# Shaping a nanobody for a DUF4258 protein

How does a binder grip a surface where charged and greasy groups sit side by side? This site on a bacterial DUF4258 domain-containing protein mixes glutamates and arginines, which are costly to strip of water, with valines and prolines, which favor burial.

Target sequence: MTERKISAHARAQAARRGIDEATLTRIAEQPEQVVEVRPGREVRQSRIQDPTEGKGYLVRVFVDIDAGQETVITVYKTSKIAKYWRAS

Starting nanobody: EVQLVESGGGVVQPGGSLRLSCAASGFTFYIYDMAWYRQAAGIERELIASITRNGDTKYVDSVKGRFTISRDNSENTMYLQMNSLRAEDTGLYYCAREKTYGADTNYWGQGTLVTVSS

In silico complex, binder last:
Amino acid sequence: MTERKISAHARAQAARRGIDEATLTRIAEQPEQVVEVRPGREVRQSRIQDPTEGKGYLVRVFVDIDAGQETVITVYKTSKIAKYWRAS
Amino acid sequence: EVQLVESGGGVVQPGGSLRLSCAASGFTFYIYDMAWYRQAAGIERELIASITRNGDTKYVDSVKGRFTISRDNSENTMYLQMNSLRAEDTGLYYCAREKTYGADTNYWGQGTLVTVSS
């Protein structure tokens, strides 16, 4: 079972952007897309519908992987989905 | 580190069957697409079957109906069931974790040798 830690910086970024930890964890566990930044660092990202505003966002969760251990290092939320969404 | 260890290769007569396994470790198996490639002598490594993290499969025409790719996410293992084997299936079979967006290459196992000869 993979251990995953959430850094203090990532918790602060999630709170600032209105991303609860359940959503952060869900995206880290079951992302729609995985984008490799470099070996050992990847972005796990999913489109999320905001029920209060009725529009979608892309939440991008940055994960470091070292010896099978995962650390969420930061999170980014954007309405500019097309800028970051990867076509197949 | 990503580790992919193939097993199940061997020598078999035409028309026979083999089942290959790929044991995966060092990464979160269930979020990655996986594939089998093979390499015959003198030619480049070729994709033969793939399976997405959602379980969707694809096959090249030369193996359709004879090979079945599957995965067991609880065991971090991918399989290739090979039936009705032919001499042309001889080669080194590689397990691959398919590259994600932004990656240069797949992650590869060491390969397991399959020899189909009478």

Numbering runs sequentially along each chain, without an antibody scheme. All structures and outcomes here are computed predictions, with no measurements behind them. Each design mutates the nanobody's running best, and mutations carry forward only when the design improves on it.

## Arg53 to Glu, Thr100 to Met

Problem: Do these mutations weaken binding?

Solution: Yes, predicted binding is weaker. Arg53 in CDR2 hydrogen-bonds to the backbone of target Pro31 and Glu32, while Thr100 in CDR3 touches target Val34. The variant cannot be placed reliably, so repulsion between the glutamates is only a possibility.

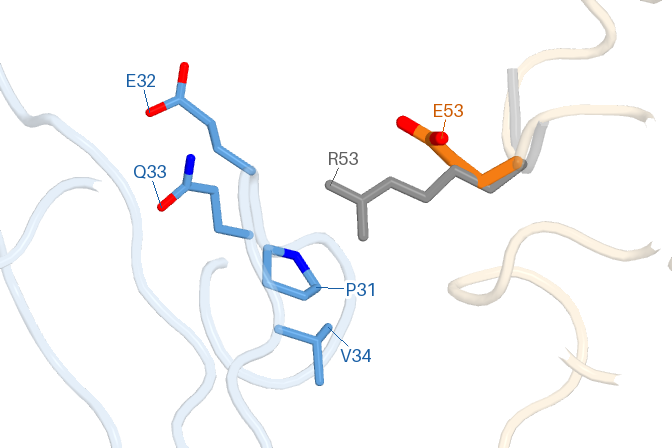
Arg53 to Glu, overlaid on the earlier pose, with the old side chain gray, the new one orange and target Pro31 through Val34 blue. Throughout, dashed lines are the polar contacts of just the one model drawn; the text follows the consensus of the predictions, so the two can differ.

## Tyr32 to Phe, Tyr101 to Leu

Problem: What's the verdict on replacing these tyrosines?

Solution: Unfavorable, with weaker predicted binding. Phenylalanine lacks the hydroxyl that Tyr32 in CDR1 offers target Glu42. Leucine removes a CDR3 ring lying against target Gln33, Val35 and Arg86 through Ser88. Either loss could matter, and the new arrangement is uncertain.

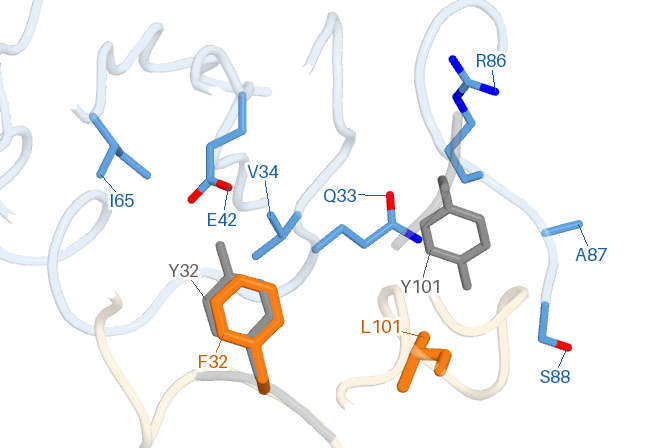
Tyr32 to Phe and Tyr101 to Leu, overlaid on the earlier pose near target Glu42 and Arg86.

## Tyr30 to Asn, Ile31 to Arg

Problem: Would this CDR1 variant be preferred over the running best?

Solution: No, the running best is predicted to bind better. Its Tyr30 hydrogen-bonds to the backbone of target Glu29, and Ile31 nestles against target Pro31, Val34 and Arg44. Arginine may suit that partly greasy patch poorly, though no dependable structure shows this.

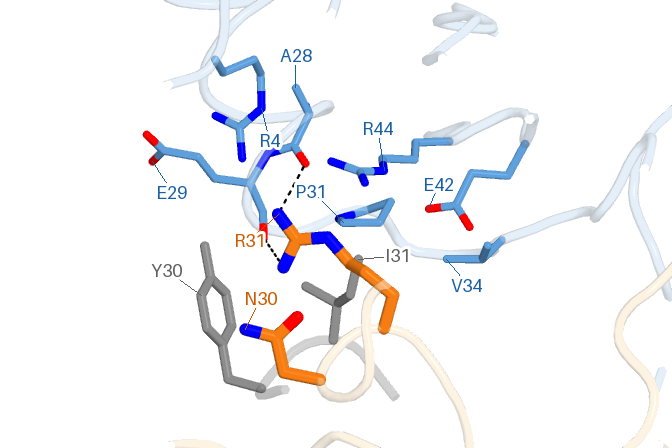
Tyr30 to Asn and Ile31 to Arg near target Glu29, Pro31 and Arg44.

## Arg53 to Ala

Problem: Does this truncation weaken binding?

Solution: Yes, modelled binding weakens. The variant's placement is unresolved, but alanine cannot reproduce arginine's side-chain hydrogen bonding, suggesting that the links to the target backbone matter.

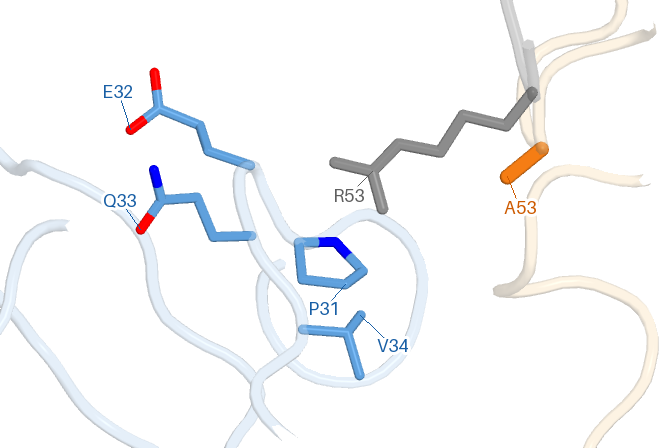
Arg53 to Ala beside target Pro31 and Glu32.

## Tyr101 to Gln, Tyr107 to Lys

Problem: What's the verdict on this CDR3 pair?

Solution: Unfavorable: predicted binding falls. The binder gives up the Tyr101 ring and Tyr107's hydrogen bond to target Glu36. Lysine could in principle pair with that glutamate, but no reliable model supports it.

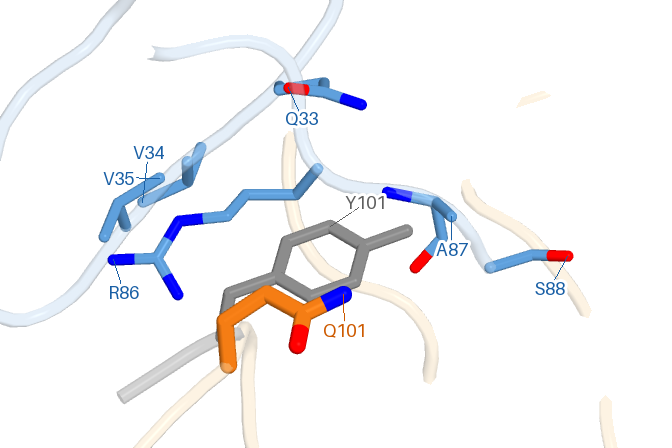
Tyr101 to Gln, overlaid on the earlier pose near target Val35 and Arg86.

## Arg53 to His, Tyr101 to Asp

Problem: Would this variant engage the target better?

Solution: No, the prediction favors the running best. Histidine has less reach toward the target backbone, and aspartate puts a charge where a ring met target Val35. With the geometry unsettled, neither can be singled out.

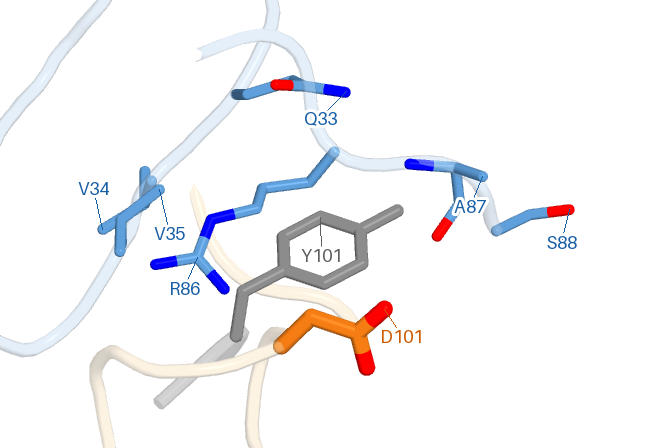
Tyr101 to Asp, overlaid on the earlier pose near target Val35 and Arg86.

## Thr28 to Val, Thr100 to Asn

Problem: Does replacing these threonines weaken binding?

Solution: Yes, computed binding is weaker. Valine lacks the hydroxyl with which Thr28 in CDR1 can bond to target Glu70, and asparagine is a more polar neighbor for target Val34. Where the new side chains settle is unclear.

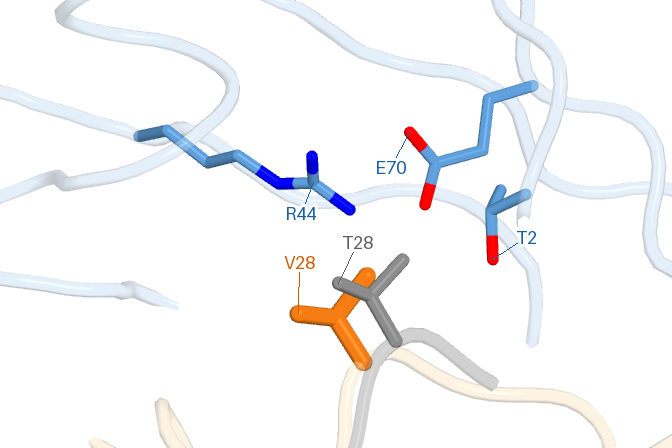
Thr28 to Val near target Arg44 and Glu70.

## Thr28 to Leu, Ile31 to Asp

Problem: What's the verdict on this CDR1 pair?

Solution: Unfavorable, with weaker binding expected. Leucine cannot keep the hydrogen bond to target Glu70, and aspartate brings charge to the patch around target Pro31 and Val34. Both explanations remain tentative without a trustworthy structure.

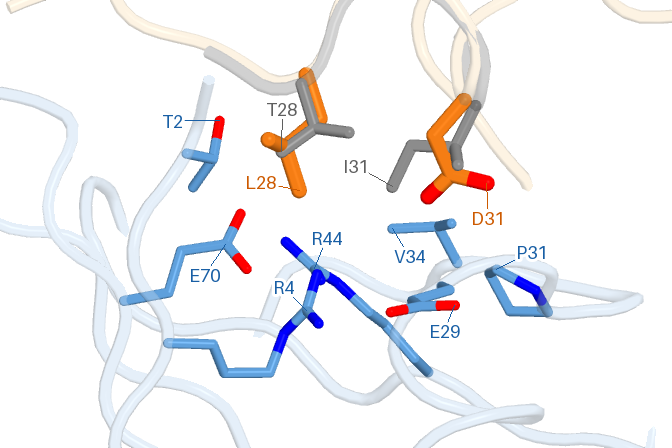
Thr28 to Leu and Ile31 to Asp, overlaid on the earlier pose near target Pro31, Val34 and Glu70.

## Ala103 to Val

Problem: Would valine here be preferred?

Solution: No, alanine is predicted to bind better. Ala103 in CDR3 rests against target Glu36. A branched side chain might crowd it, but the variant's contacts are too uncertain to explain the result.

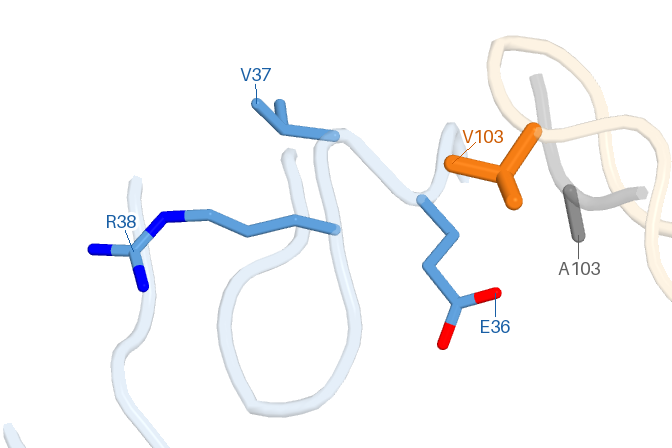
Ala103 to Val beside target Glu36, Val37 and Arg38.

## Thr28 to His, Tyr30 to Arg

Problem: Do these mutations make a weaker binder?

Solution: No, a far stronger one by prediction, and it becomes the running best. Position 28 trades its hydrogen bond with target Glu70 for one to the backbone of target Glu29, and histidine leans against that residue, taking over Tyr30's role. Arg30 only grazes target Glu29 and Gln30. His28 makes the clearer contacts, but arginine's charge may also suit this acidic helix, so credit belongs to the pair.

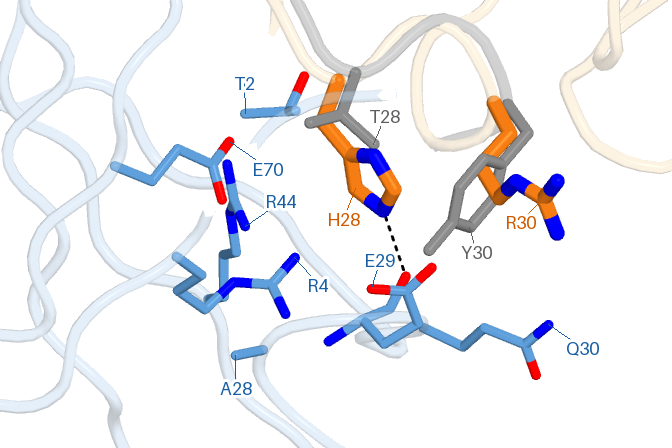
Thr28 to His and Tyr30 to Arg near target Glu29, Gln30 and Glu70.

## Arg30 to Lys, Thr100 to Val

Problem: What's the verdict on these conservative swaps?

Solution: Favorable: predicted binding improves, and both carry forward. Lys30 lies against target Glu29 and forms a salt bridge that arginine did not. Val100 extends threonine's contact with target Val34 to Val35 and Glu36, plausibly because a methyl suits this strand better than a hydroxyl. The gain comes although Tyr101 loses touch with target Ala87.

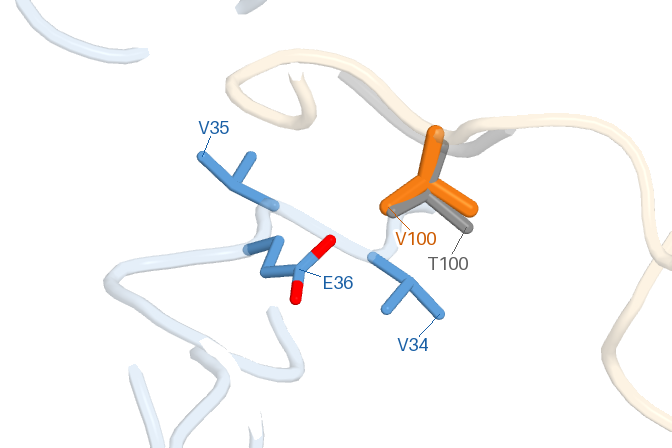
Thr100 to Val beside target Val34, Val35 and Glu36.

## Arg53 to His, Ala103 to Arg

Problem: Would this variant be preferred over the running best?

Solution: No, its predicted binding is far worse. Arg103 gains a salt bridge with target Glu36, but His53 loses the backbone hydrogen bonds and finds no lasting contact. Val100 also slips away from target Glu36. A new salt bridge need not repay losses elsewhere.

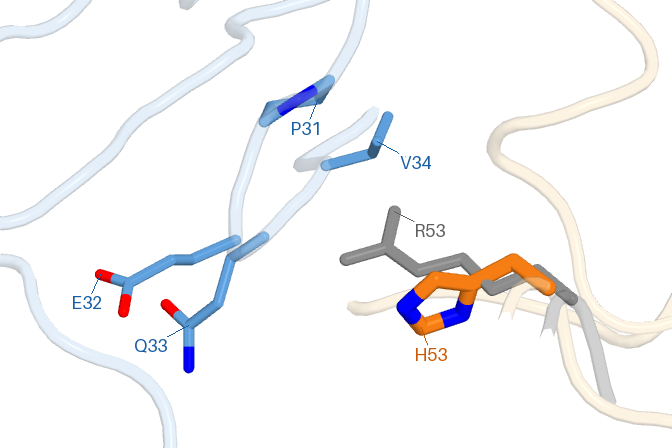
Arg53 to His near target Pro31 and Glu32.

## Gly26 to Asn

Problem: Does adding this CDR1 side chain weaken binding?

Solution: No, modelled binding strengthens, and Asn26 joins the running best. Glycine merely brushes target Ile65 and Gly68, whereas asparagine settles against the target loop at Ala67 and Gly68, probably widening the interface.

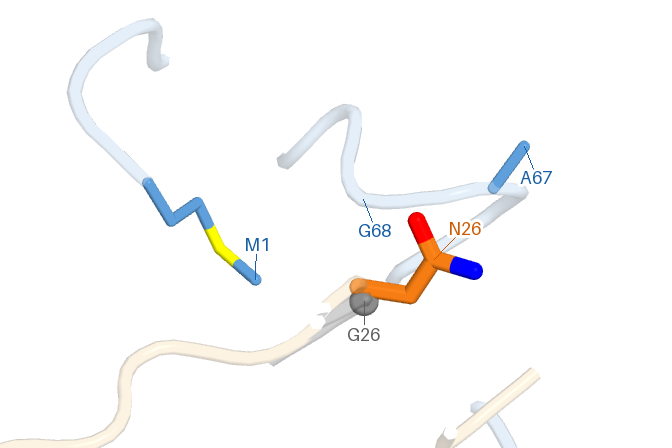
Gly26 to Asn beside target Ala67 and Gly68.

## Tyr32 to Leu, Tyr107 to Trp

Problem: What's the verdict on these hydrophobic replacements?

Solution: Unfavorable, with far weaker predicted binding. Tyr32 touches target Val34 and hydrogen-bonds to target Glu42, while Tyr107 bonds to target Glu36. Losing both hydroxyls may leave those glutamates without their partners, although no convincing complex emerges to check.

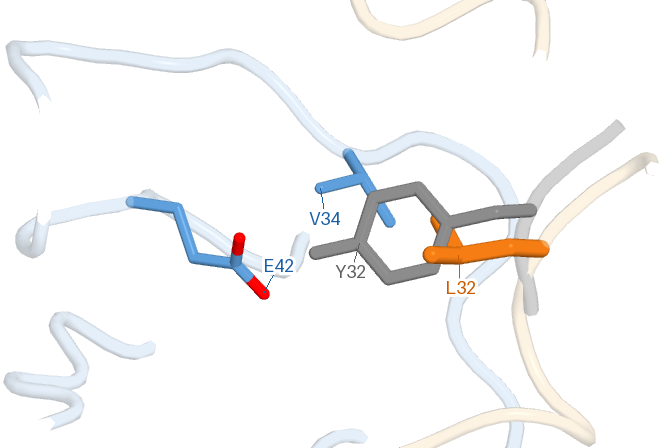
Tyr32 to Leu near target Val34 and Glu42.

## Phe27 to Leu, Tyr101 to Ile

Problem: Would the variant without these rings be preferred?

Solution: No, the running best is predicted to bind far better. Phe27 has no persistent target contact but may support CDR1 from within. Tyr101 meets target Val35 and Arg86. The variant's position is undetermined, leaving the cause open.

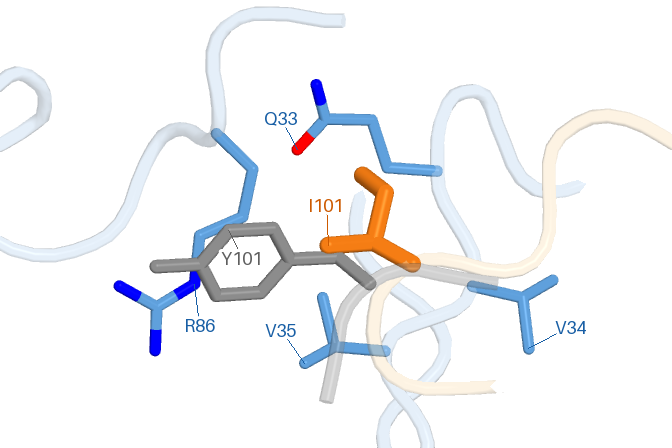
Tyr101 to Ile near target Gln33, Val35 and Arg86.

## Tyr101 to Phe

Problem: Does removing this hydroxyl weaken binding?

Solution: No, predicted binding is about unchanged, so tyrosine stays. Phenylalanine keeps the contacts with target Val35 and Arg86 and the backbone-to-backbone hydrogen bond with target Glu36, and also touches target Ala87. The hydroxyl appears dispensable.

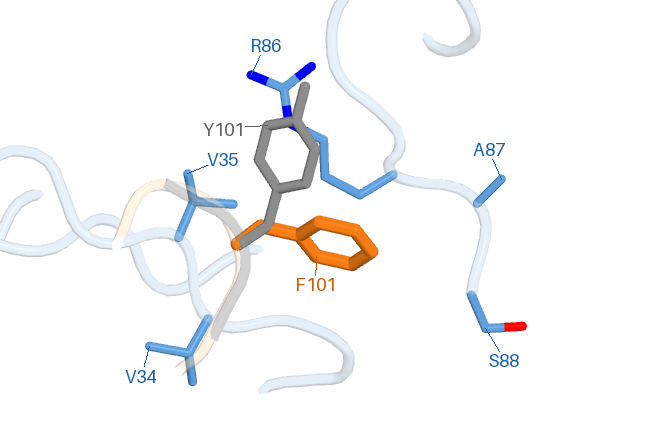
Tyr101 to Phe beside target Val35, Arg86 and Ala87.

## Tyr32 to Leu

Problem: What's the verdict on this mutation alone?

Solution: Unfavorable: computed binding weakens. Leucine loses the hydrogen bond to target Glu42 and scarcely reaches target Val34. The drop is smaller than when Tyr107 to Trp accompanies it, suggesting that tryptophan adds a cost there.

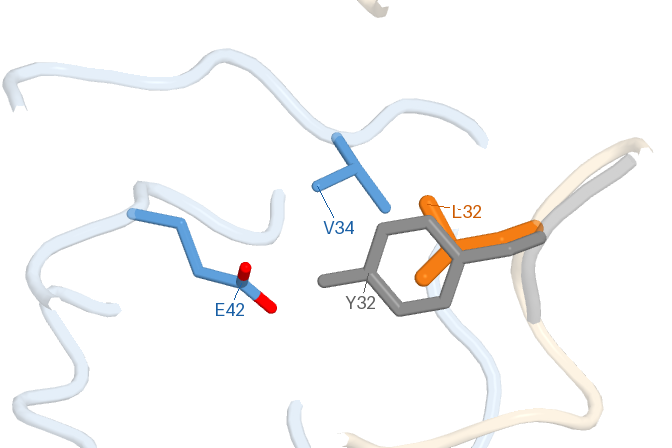
Tyr32 to Leu beside target Val34 and Glu42.

## Tyr101 to Ile, Tyr107 to Gln

Problem: Would this variant be preferred for engaging the target?

Solution: No, the running best is expected to bind better. Ile101 keeps tyrosine's partners, but Gln107 lets go of target Glu36. Elsewhere, His28 loses contact with target Arg44, and Tyr32 with target Val34. The contacts point toward position 107, though neither mutation is tested alone.

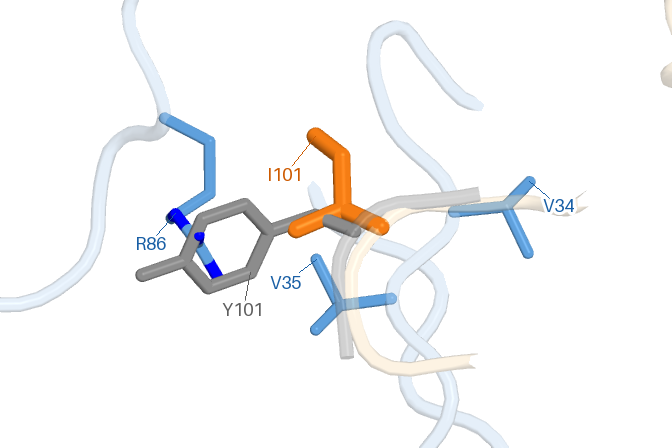
Tyr101 to Ile near target Val34, Val35 and Arg86.

## What this target wants from a binder

The best design carries Gly26 to Asn, Thr28 to His, Tyr30 to Lys and Thr100 to Val. It is predicted to bind far better than the start, with a confidently modelled interface.

Final sequence: EVQLVESGGGVVQPGGSLRLSCAASNFHFKIYDMAWYRQAAGIERELIASITRNGDTKYVDSVKGRFTISRDNSENTMYLQMNSLRAEDTGLYYCAREKVYGADTNYWGQGTLVTVSS

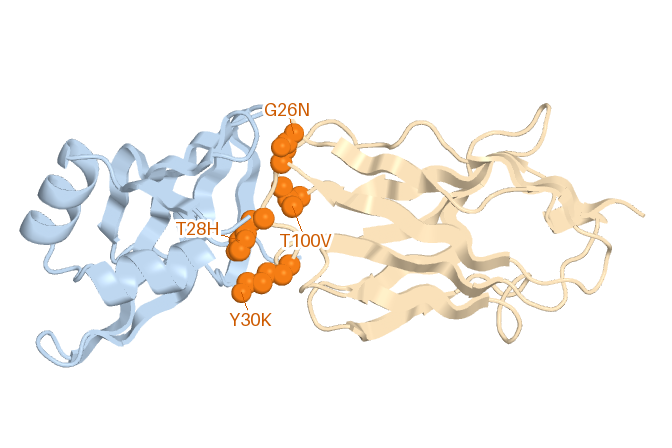
The final complex, with the target pale blue, the binder pale orange and side chains that differ from the start as orange spheres.

In CDR1, the predictions favor His28 and Lys30 around target Glu29, one bonding to its backbone and the other pairing with its charge. Asn26 adds contact with a target loop. Hydrophobic Ile31 and Val100 cover target Val34, and position 101 accepts either tyrosine or phenylalanine against target Val35 and Arg86.

They also favor keeping hydrogen-bond donors with enough reach: Tyr32 for target Glu42, Arg53 for the backbone of target Pro31 and Glu32, and probably Tyr107 for target Glu36. Single mutations argue against alanine at binder position 53, leucine at 32 and valine in place of the small Ala103. Paired mutations caution, less firmly, against charge at 31 and against losing the ring at 101.